Engineer: What surface of the target does this binder cover?

Analyst: A patch made mostly of loops, with a little helix, on a cytidine deaminase from Agaricomycetes. The binder is a nanobody, and its three variable loops, CDR1 to CDR3, make most of the contacts.

Engineer: The target sequence is: MTLSSAERNSLIRAAFEAKDKTYSPYSHFPVGAALLALDGAIIQGCSVDNASYADTICAERVAIVKAVSDGITNFRGLAVTSNLFSAISPCGLCRQVLHEFCGPDMPILLVPGDYPSSDVKETTLGRLFPS

The starting nanobody is: QVQLQESGGGLEQPGGSLRLSCATSGVSSIILVTGWYRQAPGKQRELVATFPADGRTHYADFVEGRFTISRDNAKNTVYLQMNGLRPEDTAVYYCHAFVYDEDYYEYLEYWGQGTQVTVSS

Co-folded model of the target and the binder:
Amino acid sequence: MTLSSAERNSLIRAAFEAKDKTYSPYSHFPVGAALLALDGAIIQGCSVDNASYADTICAERVAIVKAVSDGITNFRGLAVTSNLFSAISPCGLCRQVLHEFCGPDMPILLVPGDYPSSDVKETTLGRLFPS
Amino acid sequence: QVQLQESGGGLEQPGGSLRLSCATSGVSSIILVTGWYRQAPGKQRELVATFPADGRTHYADFVEGRFTISRDNAKNTVYLQMNGLRPEDTAVYYCHAFVYDEDYYEYLEYWGQGTQVTVSS
């Protein structure tokens, strides 16, 4: 379903707040994410680096794991931001994890780090993870 | 795939200078961070400096303002200018890149072969 303007703004703000809390001492590439639950709750996730970069946990997966650990398993929106001035999309592992809990029509807001100077790219999970 | 080609290592006197270079090449990749690590004999590899895509460089505490990381986008080359060299800076210096592969939607890292820096005691 479509996100309201207030919901879009809340998700974007929450994603930037999450980006400020990352553990990025190795990559120095912070990523923030925010999920909107069906009941209106917003769950933030921040990227968590590891010295072995393969073990890094992306912001999207942190948000999902945090939400599920609290009993929240149904979502209707996601925002993701980084320090890049272009919209970077979720990696394949994150797409697979999102697919487990999120419908194909769920809007995903890809937010450039210089927002509002650059525009948000809106897509859906189904576009990123076609069956 | 991304390839890293290092140069500029060598022997130097205490207080001297060296400039390390790391040329990157590759296809279908966004370079998120380029950086330098070093490894002395018997020690763990440690971060020296990073140049993320946003330009917010970072240096390990032991650098103490002596090294400067920079990038020439036209040459796809990252440099480490090393000034005020000390014997404890003796190590193999490795170029490192953290990338996002847009063809496979993967985060990957790549390492150079290493270049030896030796500072006489």

How should I read the comparisons?

Analyst: All structures and outcomes here are computed, not measured. Each design is built from and compared with the reference, the best design so far. Numbering runs sequentially along each chain, not by an antibody scheme.

Engineer: Start with Asp54 to Thr in CDR2.

Analyst: Predicted affinity decreases. Asp54 touches and hydrogen-bonds to the target's Asn83, whereas the Thr design has no reliable binding pose. A short, neutral side chain may be unable to replace that carboxylate.

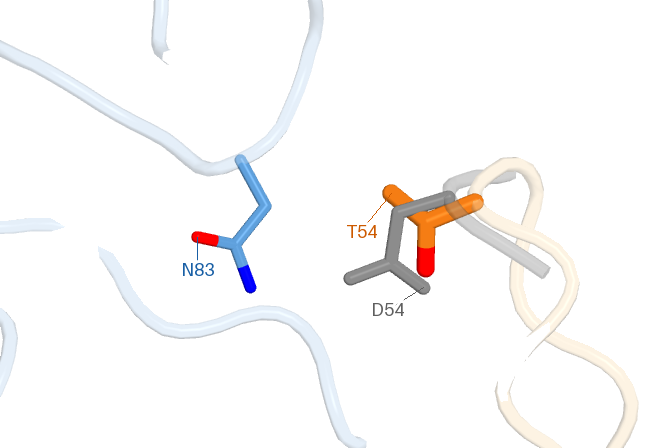
Asp54 to Thr beside target Asn83, with the old side chain gray, the new one orange and target residues blue. Each close-up shows one of several predicted models, with close polar atoms joined by dashes; the text counts only contacts that most of the models share.

Engineer: What about Thr34 to Glu in CDR1?

Analyst: Predicted affinity is essentially unchanged. Neither residue makes a lasting contact with the target, which probably explains why the charge is tolerated. The binder's Pro52 gains contact with target His28, but the reference stays.

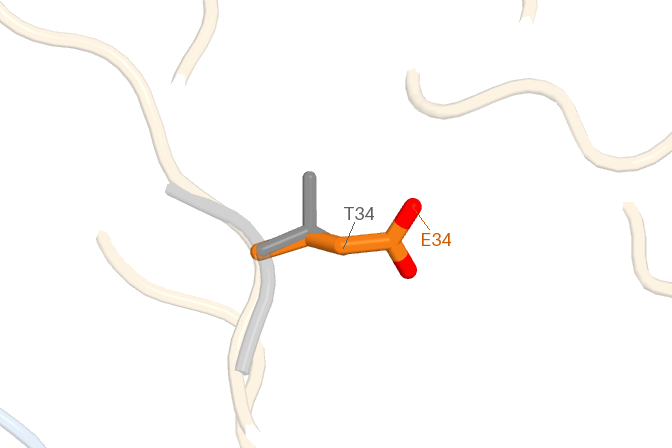
Thr34 to Glu, with no target residue close enough to draw.

Engineer: And Leu32 to Ile, Pro52 to Tyr and Glu109 to Arg, one in each loop?

Analyst: Together they are expected to enhance affinity, and this becomes the reference. Pro52 only grazes target His28, while Tyr lies against both Ser27 and His28, plausibly because its broad ring covers more surface. Ile32 keeps the contact with target Phe29, and Arg109 that with target Tyr53. Other contacts rearrange, including loss of the bond to Asn83, and no single change can take the credit.

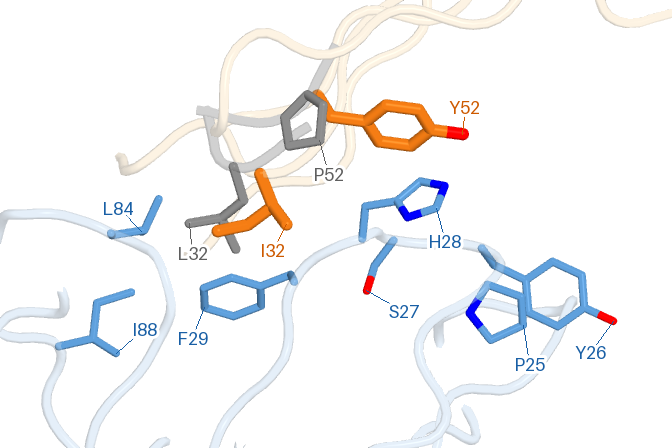
Leu32 to Ile and Pro52 to Tyr near target Ser27, His28 and Phe29.

Engineer: What do Phe98 to Leu and Tyr100 to Leu do in CDR3?

Analyst: They make binding much less likely, by the model. Phe98 rests on target Tyr53. Tyr100 lies against target Ile88 and Cys91 and hydrogen-bonds to Ser89 and Pro90. No dependable pose remains, perhaps because leucine is hydrophobic but offers neither a flat ring nor a hydroxyl.

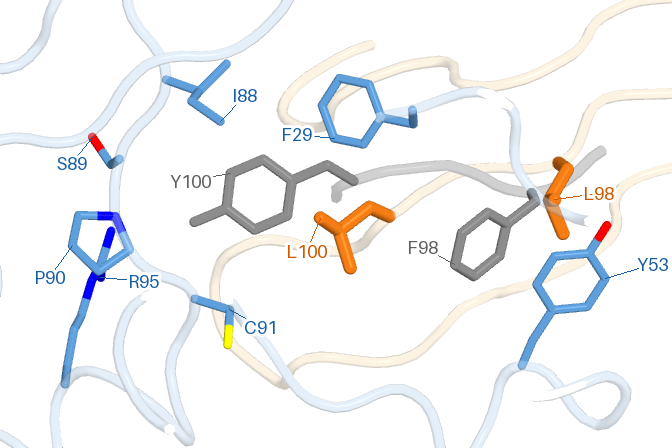
Phe98 to Leu and Tyr100 to Leu near target Tyr53 and Ile88 through Cys91.

Engineer: Next, Arg56 to Ser and His58 to Asp in CDR2.

Analyst: This is a better predicted binder and the new reference. Where Arg56 leans on target His28, the small Ser hydrogen-bonds to it. His58 has no stable contact, and Asp only brushes His28. The binder's Arg109 also gains a hydrogen bond to the backbone of target Ser52. The new bonds may account for the improvement, though the two changes cannot be separated.

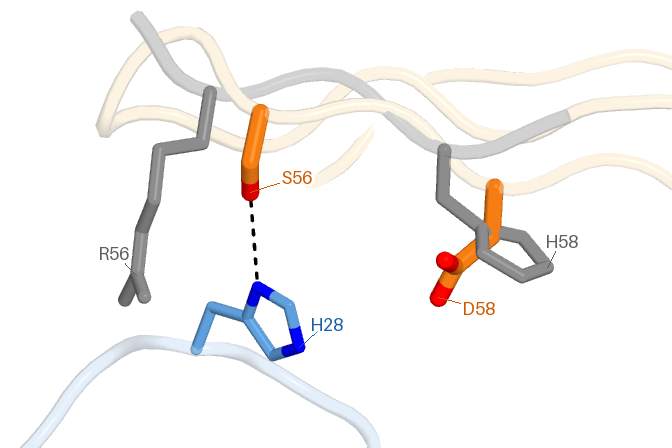
Arg56 to Ser and His58 to Asp beside target His28.

Engineer: How about Tyr52 to Asp, Asp58 to Asn and Tyr107 to Trp?

Analyst: Predicted affinity decreases sharply. In the reference, Tyr52 covers target Ser27 and His28, Asp58 is peripheral, and Tyr107 in CDR3 nestles against target Phe29, Cys58 and Cys91. The new design cannot be placed with confidence. Losing the ring at 52 or crowding the site at 107 could each be responsible.

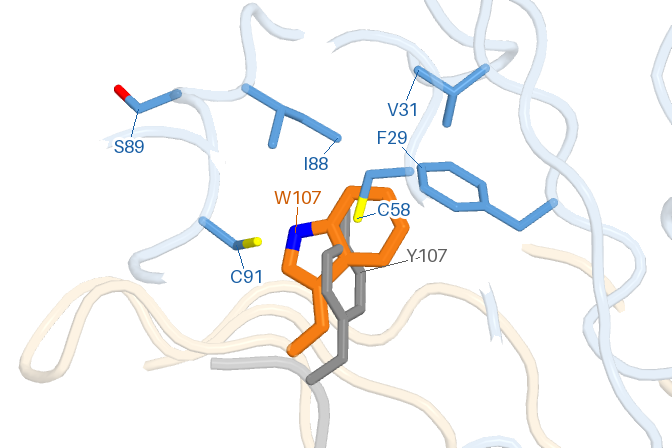
Tyr107 to Trp near target Phe29, Cys58 and Cys91.

Engineer: Suppose Ile32 goes to Leu, Tyr52 to Ser and Arg109 to Glu.

Analyst: That is expected to reduce affinity. Leu32 still meets target Phe29, but the binder's smaller Ser52 touches His28 without reaching Ser27. Glu109 stays against target Tyr53 yet loses the bond to the backbone of target Ser52, as might be expected when a hydrogen-bond donor gives way to an acceptor. New contacts elsewhere apparently do not compensate.

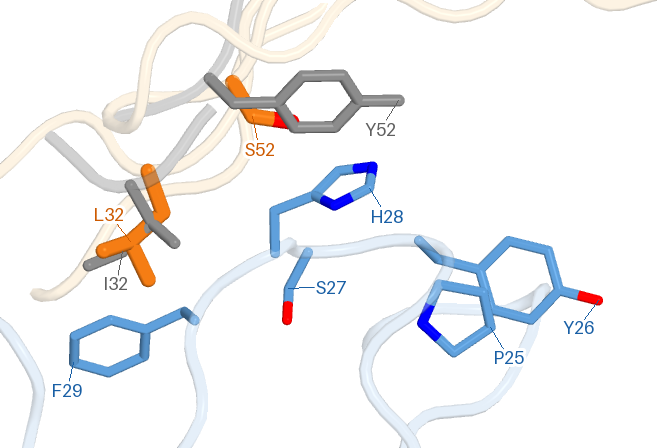
Ile32 to Leu and Tyr52 to Ser near target Ser27, His28 and Phe29.

Engineer: And Ile30 to Phe in CDR1, with Tyr52 to Asn and Tyr107 to Asp?

Analyst: The result is a far poorer predicted binder, with no trustworthy pose. Ile30, which touches target Ile88, becomes bulkier, while both tyrosines give up their rings. Asp107 would also put a charge among the target's largely nonpolar Phe29, Cys58 and Cys91. Any of these could contribute.

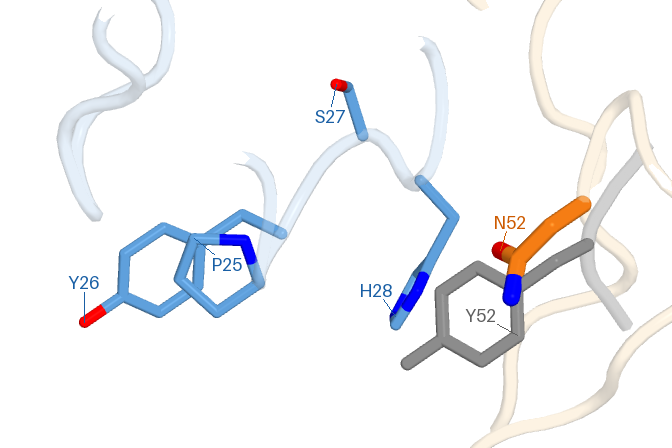
Tyr52 to Asn beside target Pro25, Tyr26, Ser27 and His28.

Engineer: What happens with Tyr100 to Gln alone?

Analyst: Predicted affinity decreases steeply. Gln keeps a hydrogen bond to the backbone of target Ser89, but loses the bond to Pro90 and the packing against Ile88 and Cys91. The binder's Tyr105 also leaves Cys91. A polar tip alone seems insufficient, and the ring may help seat its neighbours.

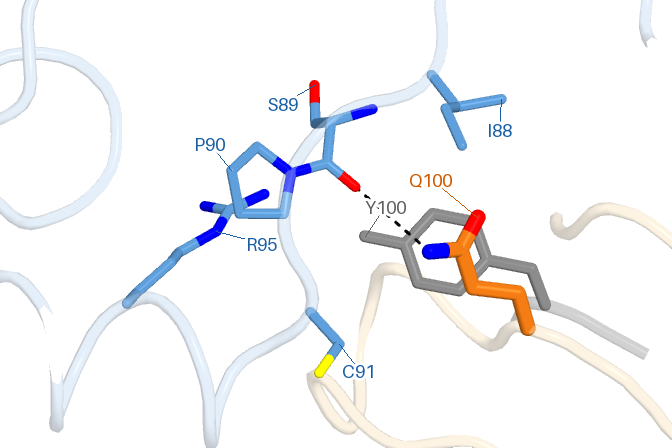
Tyr100 to Gln beside target Ile88, Ser89, Pro90 and Cys91.

Engineer: Take the binder's Ala53 to Ile, in CDR2.

Analyst: This design is more likely to bind, by the model, and becomes the reference. Ala makes no persistent contact, whereas Ile reaches target Phe29, a natural partner for a larger hydrophobic side chain. The binder's Tyr107 leaves Phe29, but Ile30 gains target Leu84, Ile32 gains Ser27, and Asp54 hydrogen-bonds to His28. The benefit may therefore include a better fit nearby.

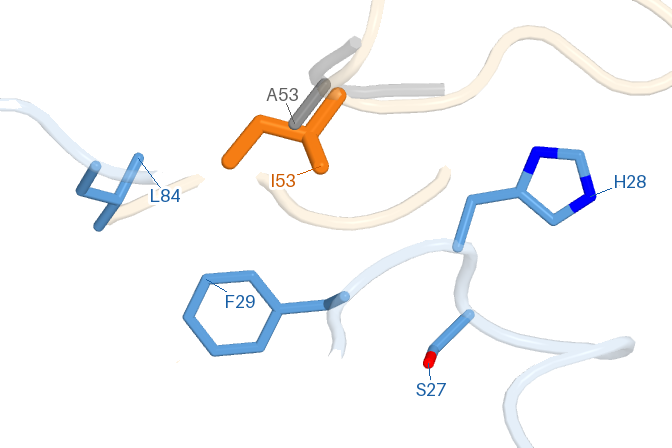
Ala53 to Ile near target Ser27, His28, Phe29 and Leu84.

Engineer: What of Tyr100 to Lys with Arg109 to Phe?

Analyst: They are expected to reduce affinity greatly. Like Gln, Lys100 retains only the backbone bond to target Ser89. Phe109 touches target Tyr53, but its side chain cannot hydrogen-bond, and contact with target Ser52 disappears. Both losses probably matter, though their shares are unknown.

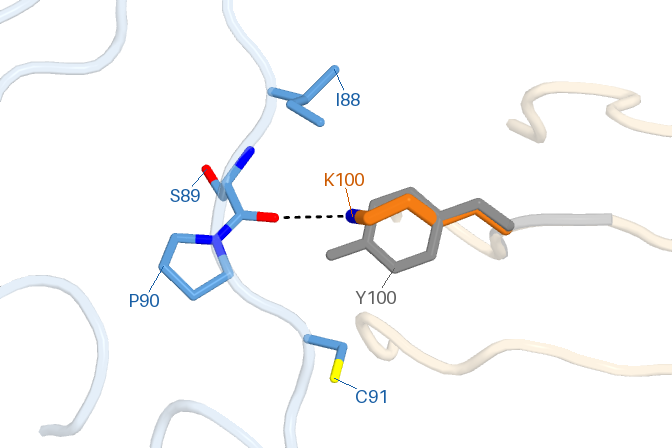
Tyr100 to Lys beside target Ile88, Ser89, Pro90 and Cys91.

Engineer: Now Ile32 to His, Ser56 to Asp and Tyr107 to Leu.

Analyst: Binding is far less likely, by the model. In the reference, Ile32 sits against target Ser27 and Phe29, Ser56 bonds to His28, and Tyr107 meets Cys58 and Cys91. With no convincing new pose, the cause is unclear. A polar ring beside Phe29, the added charge and the lost tyrosine are all candidates.

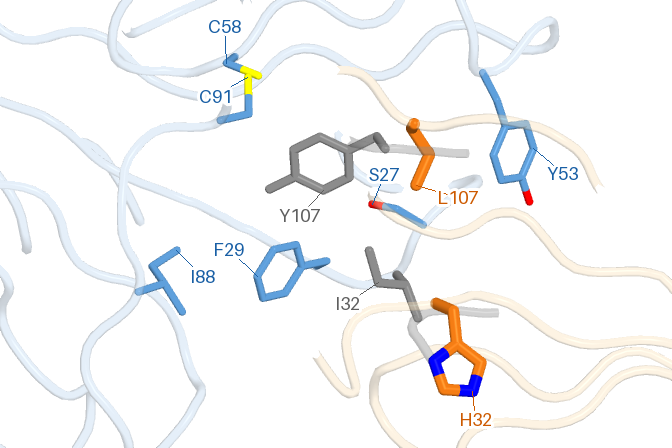
Ile32 to His and Tyr107 to Leu near target Ser27, Phe29, Cys58 and Cys91.

Engineer: How does Phe98 to Ile fare by itself?

Analyst: It gives a poorer predicted binder. Ile still touches target Tyr53, but the nanobody shifts. Its Tyr107 gains target Tyr53 and Thr56, while its His96 leaves Tyr53, and its Val33 and Tyr52 leave target Ser27. The flat Phe ring may set the binding angle in a way a branched side chain cannot.

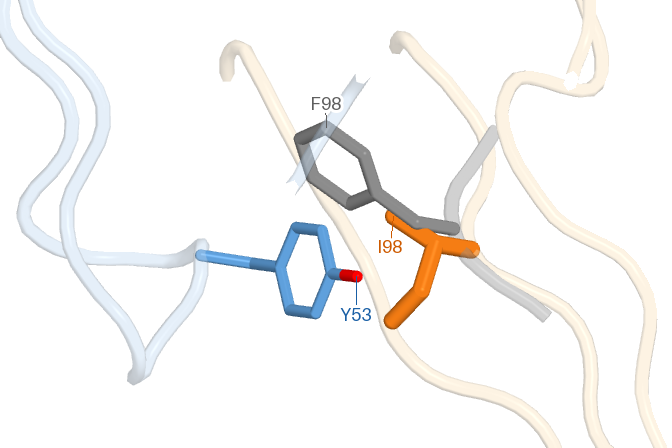
Phe98 to Ile beside target Tyr53.

Engineer: And Tyr52 to Thr with Asp54 to Asn?

Analyst: Predicted affinity decreases markedly. Thr52 still contacts target Ser27 and His28, and Asn54 still touches His28, but both position 54 and the binder's Ser56 lose their hydrogen bonds to it. That histidine may prefer a carboxylate to an amide, although the smaller side chain at 52 could also be costly.

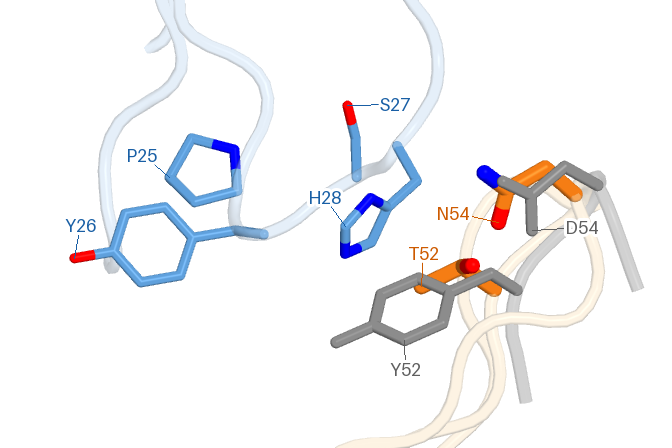
Tyr52 to Thr and Asp54 to Asn near target Ser27 and His28.

Engineer: Consider Ile32 to Trp, Val33 to Ile and Tyr52 to Arg.

Analyst: This is a much poorer predicted binder. All three original residues touch target Ser27, with Ile32 also on Phe29 and Tyr52 on His28. The model settles on no clear pose. Added bulk and charge may disrupt the close fit around that loop.

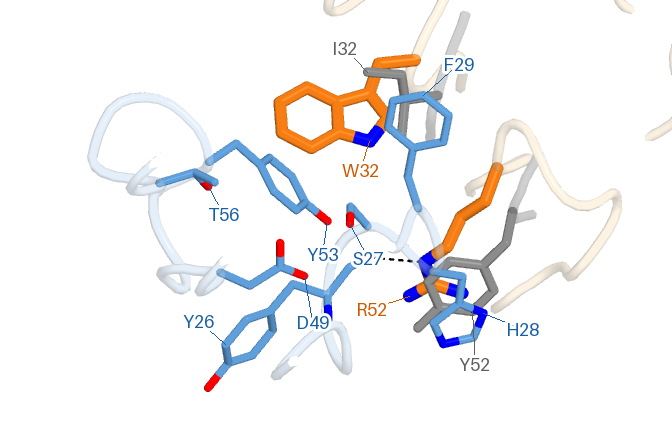
Ile32 to Trp and Tyr52 to Arg near target Ser27, His28 and Phe29.

Engineer: What about Ser56 to Arg and Arg109 to Lys?

Analyst: The pair is expected to reduce affinity substantially. Arg56 touches and bonds to target His28, but the binder's Asp54 loses its own bond there. Lys109 remains on target Tyr53 while losing target Ser52, and the binder's His96 leaves Tyr53. Positive charge alone may not replace arginine's reach and broad hydrogen-bonding group, though the change at 56 could share the blame.

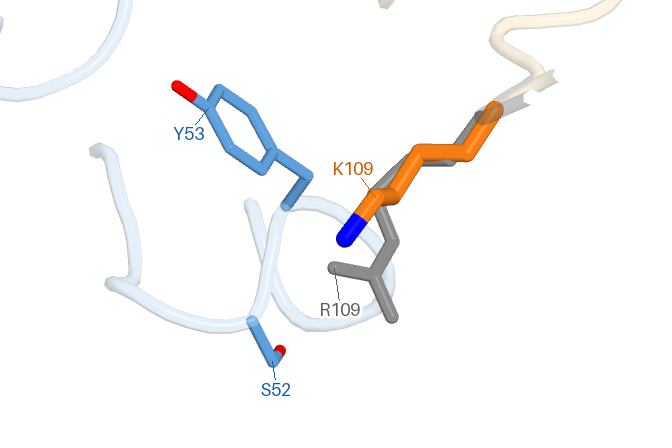
Arg109 to Lys beside target Ser52 and Tyr53.

Engineer: And Tyr100 to Gly?

Analyst: Predicted affinity decreases by a wide margin. Without a side chain, the position loses its hold on target Ile88 through Cys91. The binder shifts, its Ile30, His96 and Tyr107 losing target Leu84, Tyr53 and Cys58 respectively. That suggests Tyr100 anchors the wider interface.

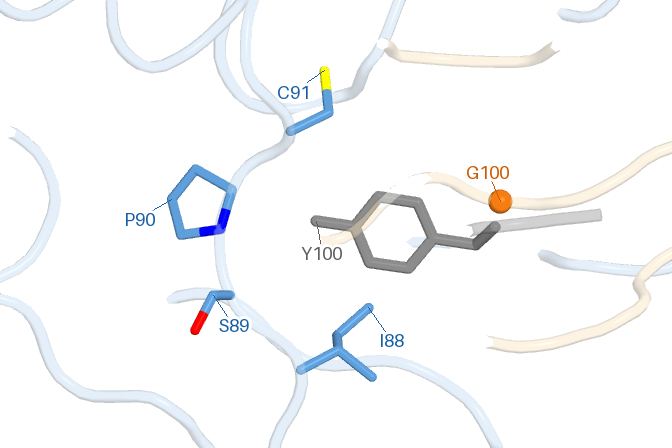
Tyr100 to Gly beside target Ile88, Ser89, Pro90 and Cys91.

Engineer: Which design is best overall?

Analyst: The one carrying Leu32 to Ile, Pro52 to Tyr, Ala53 to Ile, Arg56 to Ser, His58 to Asp and Glu109 to Arg. It is a far better predicted binder than the start, with a confidently modelled interface.

Its sequence is: QVQLQESGGGLEQPGGSLRLSCATSGVSSIIIVTGWYRQAPGKQRELVATFYIDGSTDYADFVEGRFTISRDNAKNTVYLQMNGLRPEDTAVYYCHAFVYDEDYYEYLRYWGQGTQVTVSS

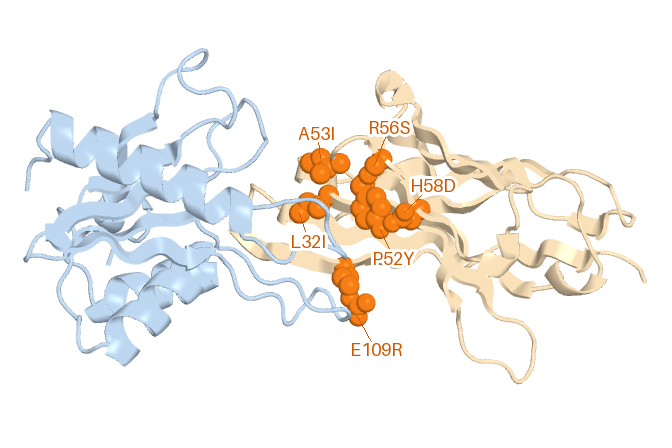
The whole final complex, target pale blue and binder pale orange, with side chains that differ from the start as orange spheres.

Engineer: So what does this target want from a binder?

Analyst: The predictions favor aromatic residues in CDR3. The clearest case is Tyr100, which combines packing against target Ile88 and Cys91 with hydrogen bonds to the backbone between them. Phe98 suits target Tyr53. Tyr107 meets the target's cysteines, and the unvaried Tyr105 touches target Cys91, Gly92 and Arg95.

Around target Phe29, they favor aliphatic side chains, such as Ile at binder positions 32 and 53. Around target Ser27 and His28, they favor the binder's Tyr52, with Asp54 and Ser56 as hydrogen-bond partners for the histidine. Arg109 suits the backbone of target Ser52. The preferences at 32, 52, 56, 107 and 109 are less certain, since they rest on combined changes.

The predictions argue against giving up the rings at 52, 98, 100 and 107, putting bulky rings at 32, or removing the carboxylate at 54. Keeping only a polar tip or a similar charge does not appear to be enough.